The starting design is an antibody Fv modelled against a DUF6950 domain-containing protein from Rhodovulum, with loops from both of its chains resting on a patch of target strands and loops. All structures here are computed models of the two proteins together, so every binding outcome is a prediction rather than a measurement.

Target sequence: MGQRVRVPGWERALTEELRHWEGRAFAWGPQDDCLAMCRAAAVAVTGEDPFPHLPAYATELGAARGLRRLGFASVEAMVSDRLASIPPAQAMRGDWVMVPGGGLVPGAFGVVAGARAAHLGPEGLVWRDVSGAERAWRIG

Starting design: VH: QVQLVQSGAEVKKPGASVKVSCKAFGYTFTEHTIHWVRQAPGQGLEWVGWIWPKNGRTNYAQKFQGRVTMTRDTSISTAYMELSRLRSDDTAVYYCARSDLKLNYSYVYTYWGQGTMVTVSS VL: DIQMTQSPSSVSASVGDRVTIACRASQSVMDFLNWYQQRPGKAPQLLIYAASNLHSGVPSRFSGSGSGTDFTLTINSLQPEDFATYYCQQQERNPLTFGGGTKLEIK

In silico complex, binder last:
């Protein structure tokens, strides 16, 4: 899976998409959380949203219930079902990474932008070293 | 020398509103969020919310939703916190703090205002 | 919301003692954990960020450790100026939350 070809000019499109997310804080919802940012980046890179039909949710509990209704124990499992897993060391710009997180929906997803990946923080984007990622997935 | 200077102490009756100001010096005001943290007498610190001065976006703790409004005036580098429908348990020192990003991912409060005592009593 | 629990709520110690303060999060905050010192009548001051990094100007007798849910602030060789209340705060997600504080008093 993850067989979409990257579009011409995807490098600039990715940069512009991540700039749109600057100054946006994490909030639960299919358009406002870390997965929403990752999906928007994938659209910039390949022209397609890997998860176009996520159920609505507005809370952490709602997100957890939505995952269960889709048949997954975690976002990590759902993403691995749809996208090809790769070693984090092979992740390139536009690919997705995950670091550990807590709560009902564990795992913090980010988008590789170079040596660092963009993650949604409590006030806006934060940038974590890709070398510290637990998991990665290929986009395109 | 970064400095945050807050307005003076306020005494209010229950049901009133209070607006505390936080004037920033020594840095580009629009480049950092301002957080508000309060402390009731003899109690711990409680986060109230933040404002992003560049665009006015805010995030409030749930217990203050509907009663707190954070604003800013970028022309005078000043952030404001207004709390309405005051009650006695809103009595506290209210601090503003500038948020800084360390290590590219760790937000911290490096600089704090001096605090503004708000007393709510009949 | 992520609840932050500090223990002990207060501690009496002598100059030269080693003091350890615990902070526990109700769910993982990874290393998004800061420590603040508040002297009586003053605003809080940053001591430690990202669990274990000393803020500029903080004496090396302070150290922080932990990740996930369990964190520790340690003061080696306590000095008179270390009288204060110490707060942990998670910055992993909104709402940002503080521990209840640990008051350090001289014996």
């Amino acid at each position: 899976m993850g067989q979409r070809v990257r579009v011409p000019g995807w490098e600039r499109a990715l940069t512009e998409e991540l700039r749109h997310w600057e100054g946006r804080a994490f909030a639960w919802g299919p358009q406002d959380d870390c997965l929403a940012m990752c999906r928007a980046a994938a659209v910039a890179v390949t022209g397609e949203d890997p998860f176009p039909h996520l159920p609505a949710y507005a809370t952490e509990l709602g997100a957890a219930r939505g995952l269960r209704r889709l048949g997954f124990a975690s976002v990590e499992a759902m993403v691995s079902d749809r996208l090809a897993s790769i070693p984090p060391a092979q992740a390139m710009r536009g690919d997705w990474v995950m670091v550990p997180g807590g709560g009902l929906v564990p795992g913090a997803f980010g988008v590789v932008a170079g040596a660092r990946a963009a993650h949604l923080g409590p006030e806006g984007l934060v940038w974590r070293d890709v070398s510290g990622a637990e998991r990665a997935w290929r986009i395109g | 020398q970064v400095q945050l200077v807050q307005s003076g102490a306020e005494v209010k009756k229950p049901g009133a509103s209070v607006k505390v100001s936080c004037k920033a010096f020594g840095y580009t005001f629009t480049e950092h969020t301002i957080h508000w943290v309060r402390q009731a007498p003899g109690q711990g610190l409680e986060w109230v919310g933040w404002i992003w001065p560049k665009n006015g976006r805010t995030n409030y703790a749930q217990k203050f939703q509907g009663r707190v409004t954070m604003t800013r005036d970028t022309s005078i580098s000043t952030a404001y916190m207004e709390l309405s429908r005051l009650r006695s348990d809103d009595t506290a020192v209210y601090y503003c703090a500038r948020s800084d990003l360390k290590l590219n991912y760790s937000y911290v409060y490096t600089y704090w205002g001096q605090g503004t005592m708000v007393t709510v009593s009949s | 919301d992520i609840q932050m629990t500090q223990s002990p709520s207060s501690v009496s110690a002598s100059v030269g003692d080693r003091v350890t303060i615990a902070c526990r999060a109700s769910q993982s905050v990874m290393d998004f954990l800061n420590w603040y010192q508040q002297r009586p009548g003053k605003a809080p001051q940053l001591l430690i960020y990202a669990a274990s990094n000393l803020h500029s100007g903080v004496p090396s007798r302070f150290s922080g450790s932990g990740s996930g849910t369990d964190f520790t602030l340690t003061i080696n060789s306590l000095q008179p100026e270390d009288f204060a209340t110490y707060y942990c705060q998670q910055q992993e997600r909104n709402p940002l939350t503080f521990g209840g504080g640990t008051k350090l008093e001289i014996k």

Numbering is sequential along each chain and follows no antibody scheme. Heavy-chain T33, H35 and S99 hydrogen-bond to target E123, while heavy-chain W50 lies against target A25 and E123. In CDR-H3, heavy-chain N104, Y105 and Y107 follow the target strand from L125 to R128. The light chain meets target P122, the loop from P100 to G103, and the charged residues E60 and R128.

The first step is heavy-chain S99H, at a CDR-H3 serine that hydrogen-bonds to target E123. The modelled interaction gets much weaker, and the variant has no reliable placement on the target. A histidine ring is probably too bulky for a site where a small hydroxyl reaches the carboxylate. The starting design is kept.

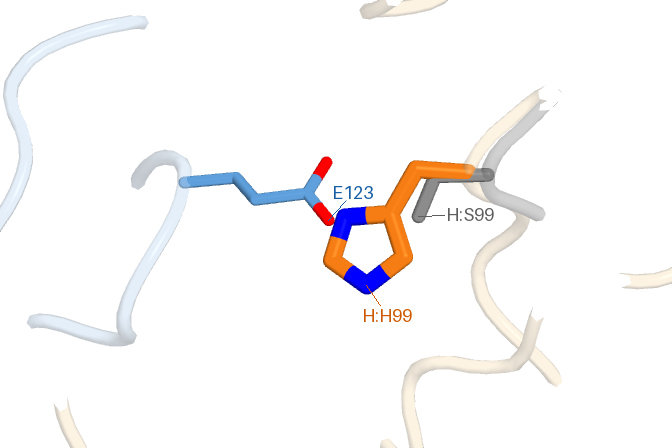
Heavy-chain S99H is overlaid on the earlier pose beside target E123, with the old side chain gray, the new one orange and the target blue. In every panel, a dashed line is a polar contact in that particular model; a bond that most other predictions lack is treated as absent in the text.

The second step pairs heavy-chain S99R, at the same partner of target E123, with light-chain F32K, at a CDR-L1 phenylalanine that grazes target R128. Together they are predicted to diminish binding sharply, and both are dropped. No dependable pose emerges. Arginine may be too large despite its complementary charge, and lysine may repel target R128, but the two effects cannot be separated.

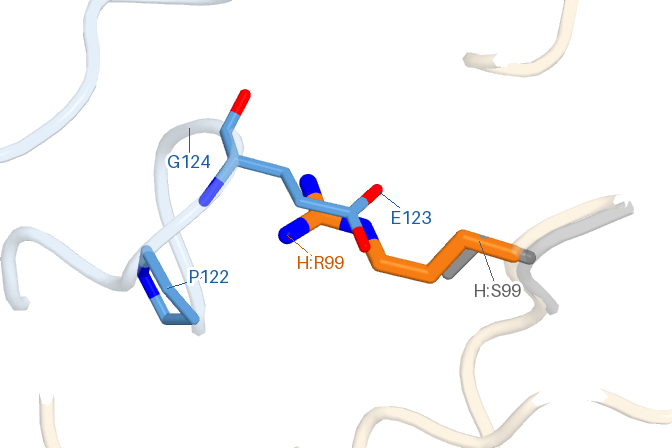
Heavy-chain S99R is superimposed on the earlier pose with target P122, E123 and G124.

Heavy-chain Y107F removes the hydroxyl from a CDR-H3 tyrosine that lies against target P122, E123 and V126 and hydrogen-bonds to the backbone of target L125. The modelled interaction becomes far weaker, so tyrosine stays. The variant's position is uncertain, but because the ring is preserved, the result suggests that the polar tip matters.

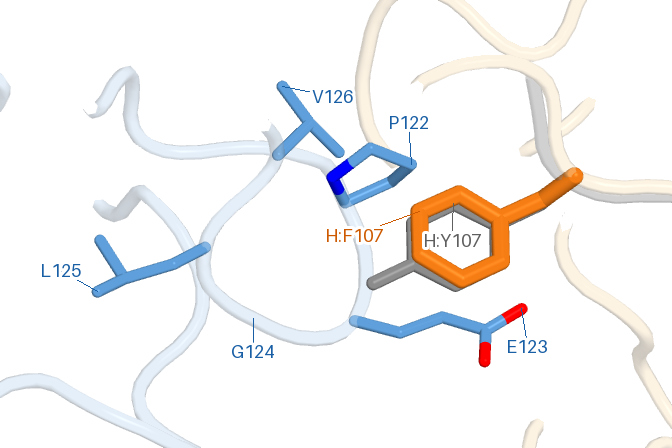
Heavy-chain Y107F is laid onto the earlier pose along target P122 to V126.

Next comes heavy-chain H35N in CDR-H1, where histidine both touches and hydrogen-bonds to target E123. A large loss of binding is predicted, and the change is set aside. The new contacts are unresolved. Asparagine can also donate a hydrogen bond, but it may be too short to reach the glutamate.

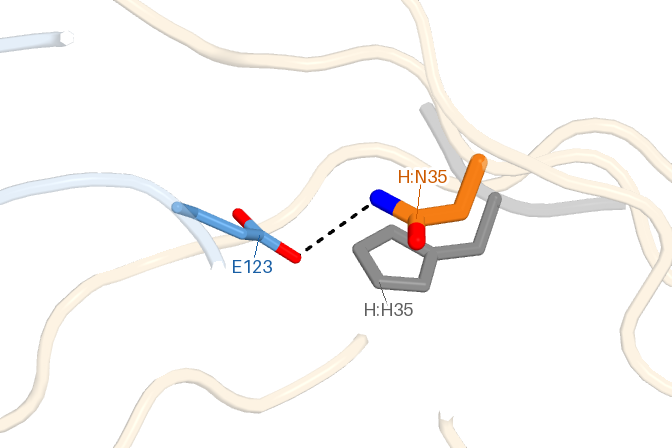
Heavy-chain H35N is shown with target E123.

The fifth step combines heavy-chain L101V in CDR-H3 with light-chain Q27H in CDR-L1. The leucine only brushes target V126, and the glutamine rests on target G103. The modelled interaction gets much weaker, leaving the starting design in place. The variant finds no trustworthy pose, and these modest contacts explain neither the size of the loss nor which change causes it.

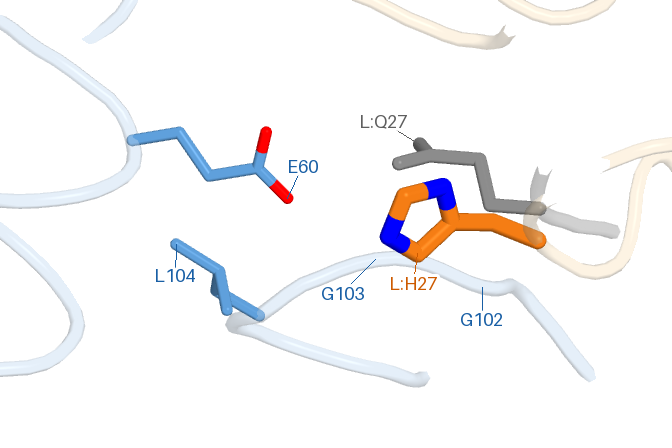
Light-chain Q27H appears with target E60, G102, G103 and L104.

Light-chain L96R replaces a CDR-L3 leucine that sits against target P122. This change is predicted to boost binding and is carried forward in the best design so far. Arginine keeps the proline contact and also lies against target E123, forming a salt bridge with it. Its long aliphatic stem probably stands in for leucine while its positive tip offsets a glutamate already surrounded by the heavy chain. Elsewhere, light-chain Q27 loses contact with target G103.

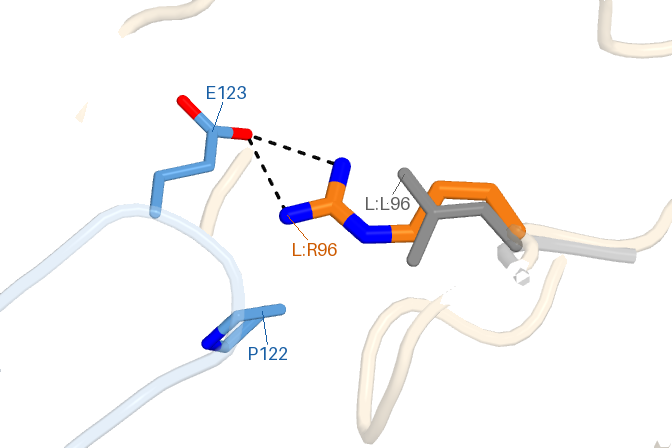
Light-chain L96R is shown beside target P122 and E123.

The seventh step makes light-chain D31I and R96Y. The CDR-L1 aspartate, paired with target R128 at the start, now has no consistent partner, whereas the arginine touches target P122 and forms the salt bridge to E123. Against the best design so far, the modelled interaction gets far weaker, and neither change is kept. No reliable pose results. Losing the bridge to E123 is a plausible cause, although removing the aspartate may contribute.

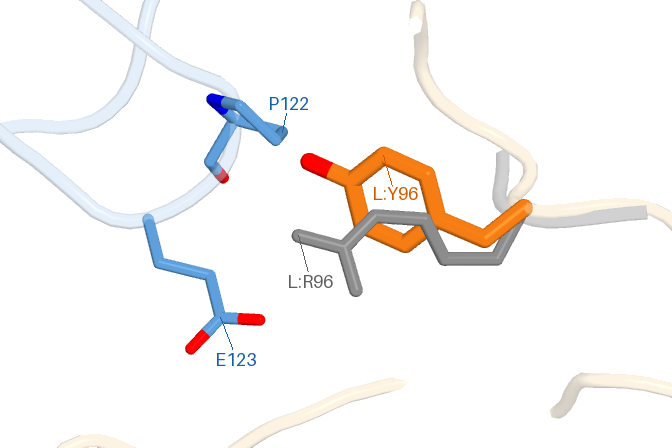
Light-chain R96Y is overlaid on the earlier pose with target P122 and E123.

Heavy-chain N104I alters a CDR-H3 asparagine that leans on target W127 and shares a backbone-to-backbone hydrogen bond with it. Predicted binding diminishes greatly, so asparagine is retained. The variant cannot be placed with confidence. The hydrogen bond needs no particular side chain, but a branched, nonpolar one may disturb the loop shape that presents it.

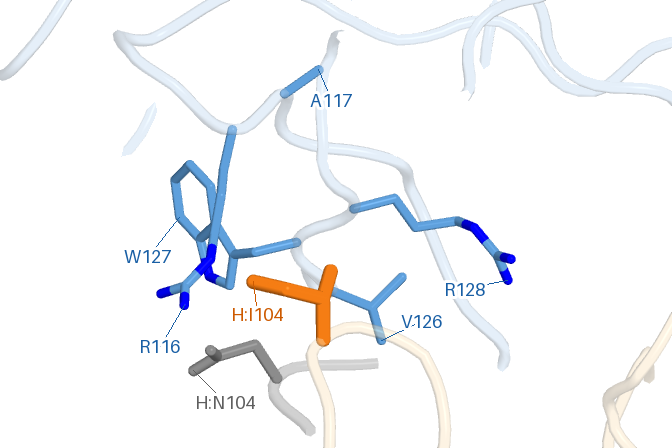
Heavy-chain N104I is laid onto the earlier pose among target R116, A117 and V126 to R128.

In the ninth step, light-chain M30W replaces a CDR-L1 methionine lying against target P100 and G101. The modelled interaction weakens greatly, and the change is discarded. With no settled pose to inspect, one possibility is that the rigid indole cannot follow this target loop as flexible methionine does.

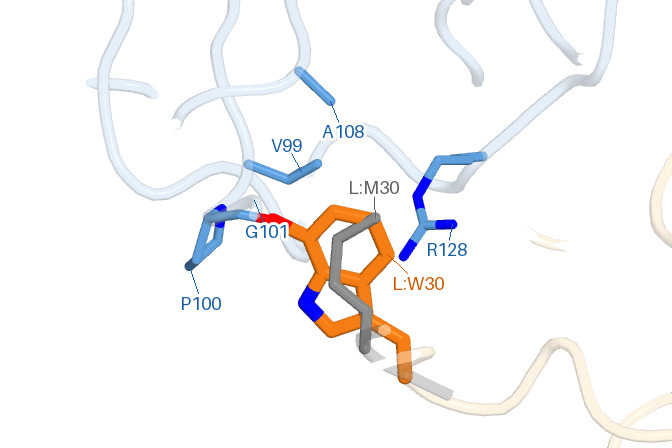
Light-chain M30W is drawn with target V99, P100, G101, A108 and R128.

Heavy-chain Y107R revisits the tyrosine covering target P122, E123 and V126, which in the best design so far no longer shows its hydrogen bond to target L125. The change is predicted to diminish binding steeply and is not adopted. Its contacts are uncertain. Positive charge near E123 apparently cannot substitute for the shape of tyrosine, a flat ring with a neutral polar tip.

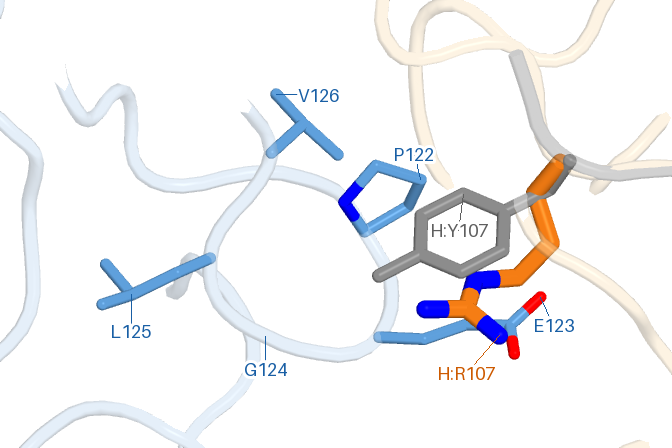
Heavy-chain Y107R is superimposed on the earlier pose beside target P122 to V126.

Heavy-chain L101G removes a side chain that makes only glancing contact with target L125 and V126. The result is a much weaker modelled interaction with no dependable pose, and leucine stays. So little contact does not account for the loss. Leucine may instead support the conformation of CDR-H3, which glycine would loosen.

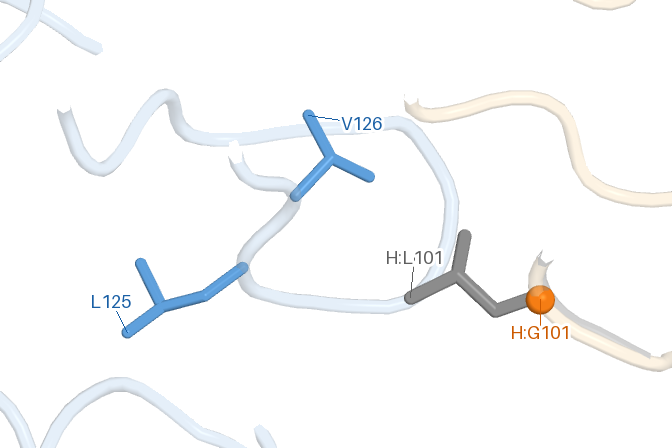
Heavy-chain L101G is overlaid on the earlier pose near target L125 and V126.

The twelfth step, light-chain F32E, changes the phenylalanine at the edge of target R128. The modelled interaction gets stronger, and this change joins light-chain L96R in the best design so far. Glutamate forms a salt bridge with target R128, while light-chain M30 gives up its contact with target G101. A charge pair likely offers more than a marginal aromatic contact. This reading also fits the earlier result with lysine here, though that change was not made alone.

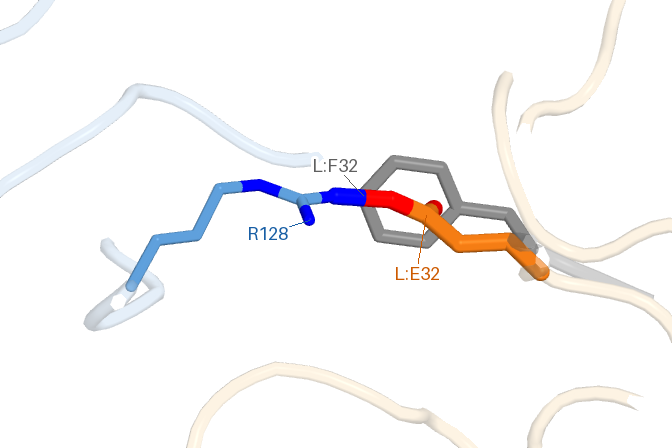
Light-chain F32E is shown with target R128.

Heavy-chain N104D puts a negative charge on the residue that touches target W127 and pairs with its backbone. It is predicted to diminish binding by a wide margin and is left out. Aspartate forms a salt bridge with target R116, but it also sits close to the negative target D129, and the W127 contacts disappear. Repulsion and lost backbone pairing probably outweigh the new bridge. Taken with the isoleucine variant, this suggests a preference for a neutral, polar side chain.

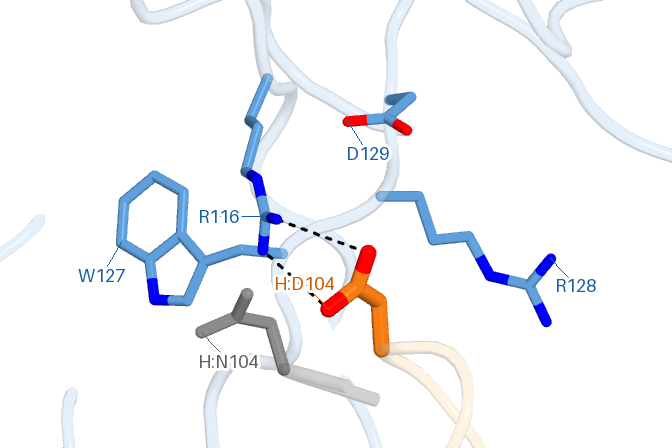
Heavy-chain N104D appears among target R116, W127, R128 and D129.

The fourteenth step joins heavy-chain L101F and Y107L. The original leucine skims target L125 and V126, and the tyrosine covers target P122, E123 and V126. The modelled interaction gets far weaker, no convincing pose is found, and both changes are dropped. Either could be responsible, since each position has already proved sensitive on its own.

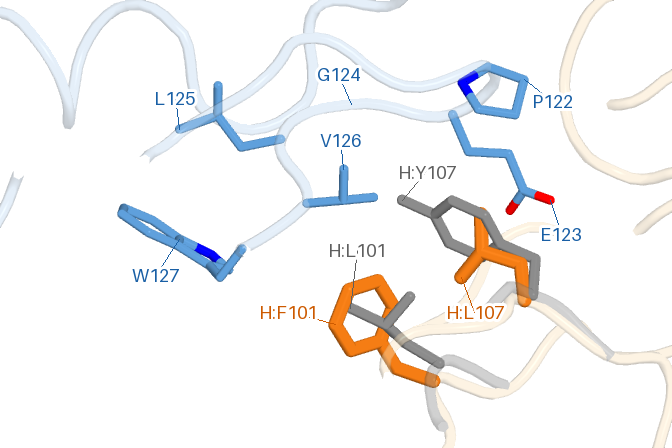
Heavy-chain Y107L and L101F are laid onto the earlier pose along target P122 to W127.

Heavy-chain Y105F takes the hydroxyl off a CDR-H3 tyrosine resting on target V126 and R128. Binding is predicted to diminish greatly, so tyrosine remains. The variant's placement is unreliable, and the earlier contacts do not explain the result, as they include no hydrogen bond from this hydroxyl to the target.

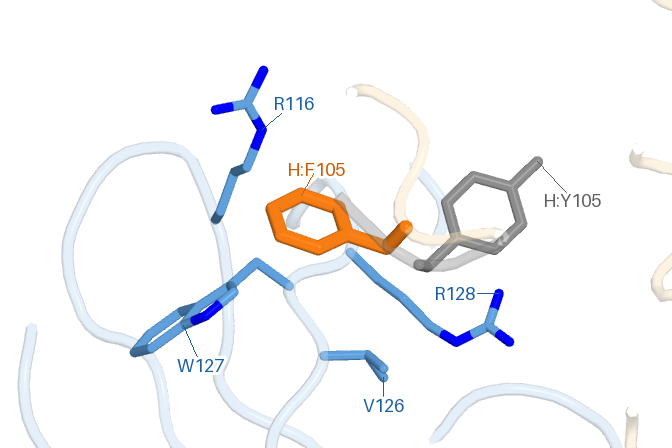
Heavy-chain Y105F is superimposed on the earlier pose with target R116 and V126 to R128.

The sixteenth step combines light-chain S28Y in CDR-L1 with light-chain E92I in CDR-L3. The serine just reaches target G102, and the glutamate grazes target P122. The pair is predicted to boost binding, and both changes are kept. Tyrosine lies against target P100 and G101, while isoleucine still only brushes P122. Light-chain M30 now meets target V99 and R128, and heavy-chain H35 fits less closely against target E123 but keeps its hydrogen bond. Broader coverage of the target loop may explain the gain, but neither change can be credited alone.

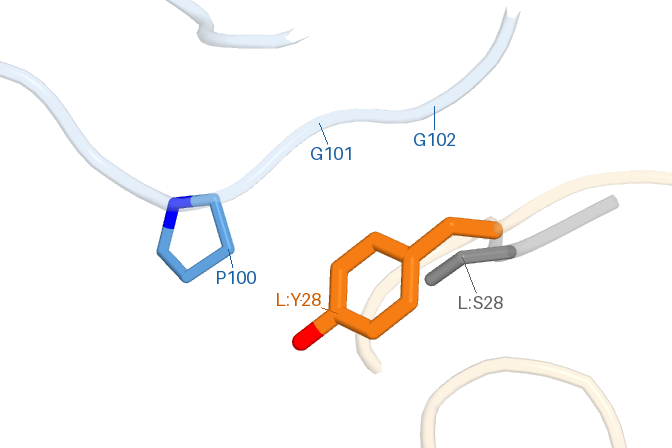
Light-chain S28Y is drawn beside target P100, G101 and G102.

The best design overall carries light-chain S28Y, F32E, E92I and L96R with an unchanged heavy chain. Its modelled interaction is much stronger than that of the starting design, and its interface is predicted with moderate confidence.

Final design: VH: QVQLVQSGAEVKKPGASVKVSCKAFGYTFTEHTIHWVRQAPGQGLEWVGWIWPKNGRTNYAQKFQGRVTMTRDTSISTAYMELSRLRSDDTAVYYCARSDLKLNYSYVYTYWGQGTMVTVSS VL: DIQMTQSPSSVSASVGDRVTIACRASQYVMDELNWYQQRPGKAPQLLIYAASNLHSGVPSRFSGSGSGTDFTLTINSLQPEDFATYYCQQQIRNPRTFGGGTKLEIK

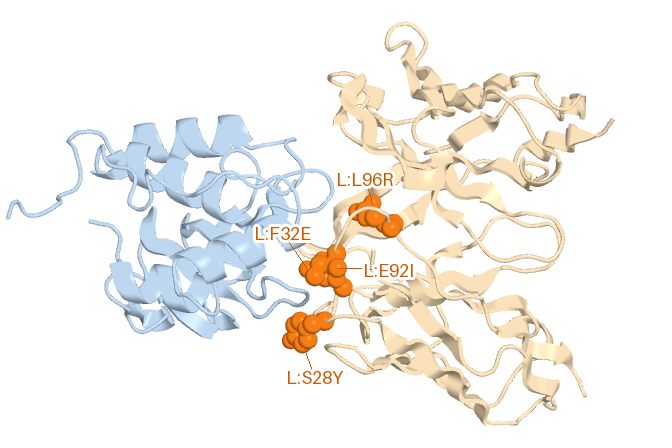
The whole final complex shows the target in pale blue and the binder in pale orange, with side chains that differ from the start as orange spheres.

The predictions favor a binder that surrounds target E123 with hydrogen-bond donors and a well-placed positive charge. Heavy-chain T33, H35 and the small S99 supply the donors, heavy-chain W50 adds an aromatic wall, and light-chain R96 provides the charge while joining light-chain N94 against target P122. Along target V126 to R128, the models prefer tyrosines at heavy-chain 105 and 107, a neutral asparagine at heavy-chain 104 for backbone pairing, and leucine at heavy-chain 101 despite its slight contact. An acidic side chain at light-chain 32 suits target R128. Target V99 to G101 is covered by flexible light-chain M30 and aromatic light-chain Y28, the latter supported only in combination with light-chain I92.

The predictions argue against bulk at heavy-chain 99 or light-chain 30, a shorter donor at heavy-chain 35, a negative charge at heavy-chain 104, and even the loss of a hydroxyl at heavy-chain 105 or 107. They favor preserving the heavy-chain contacts and using light-chain positions to complement the target's charges where the existing fit survives.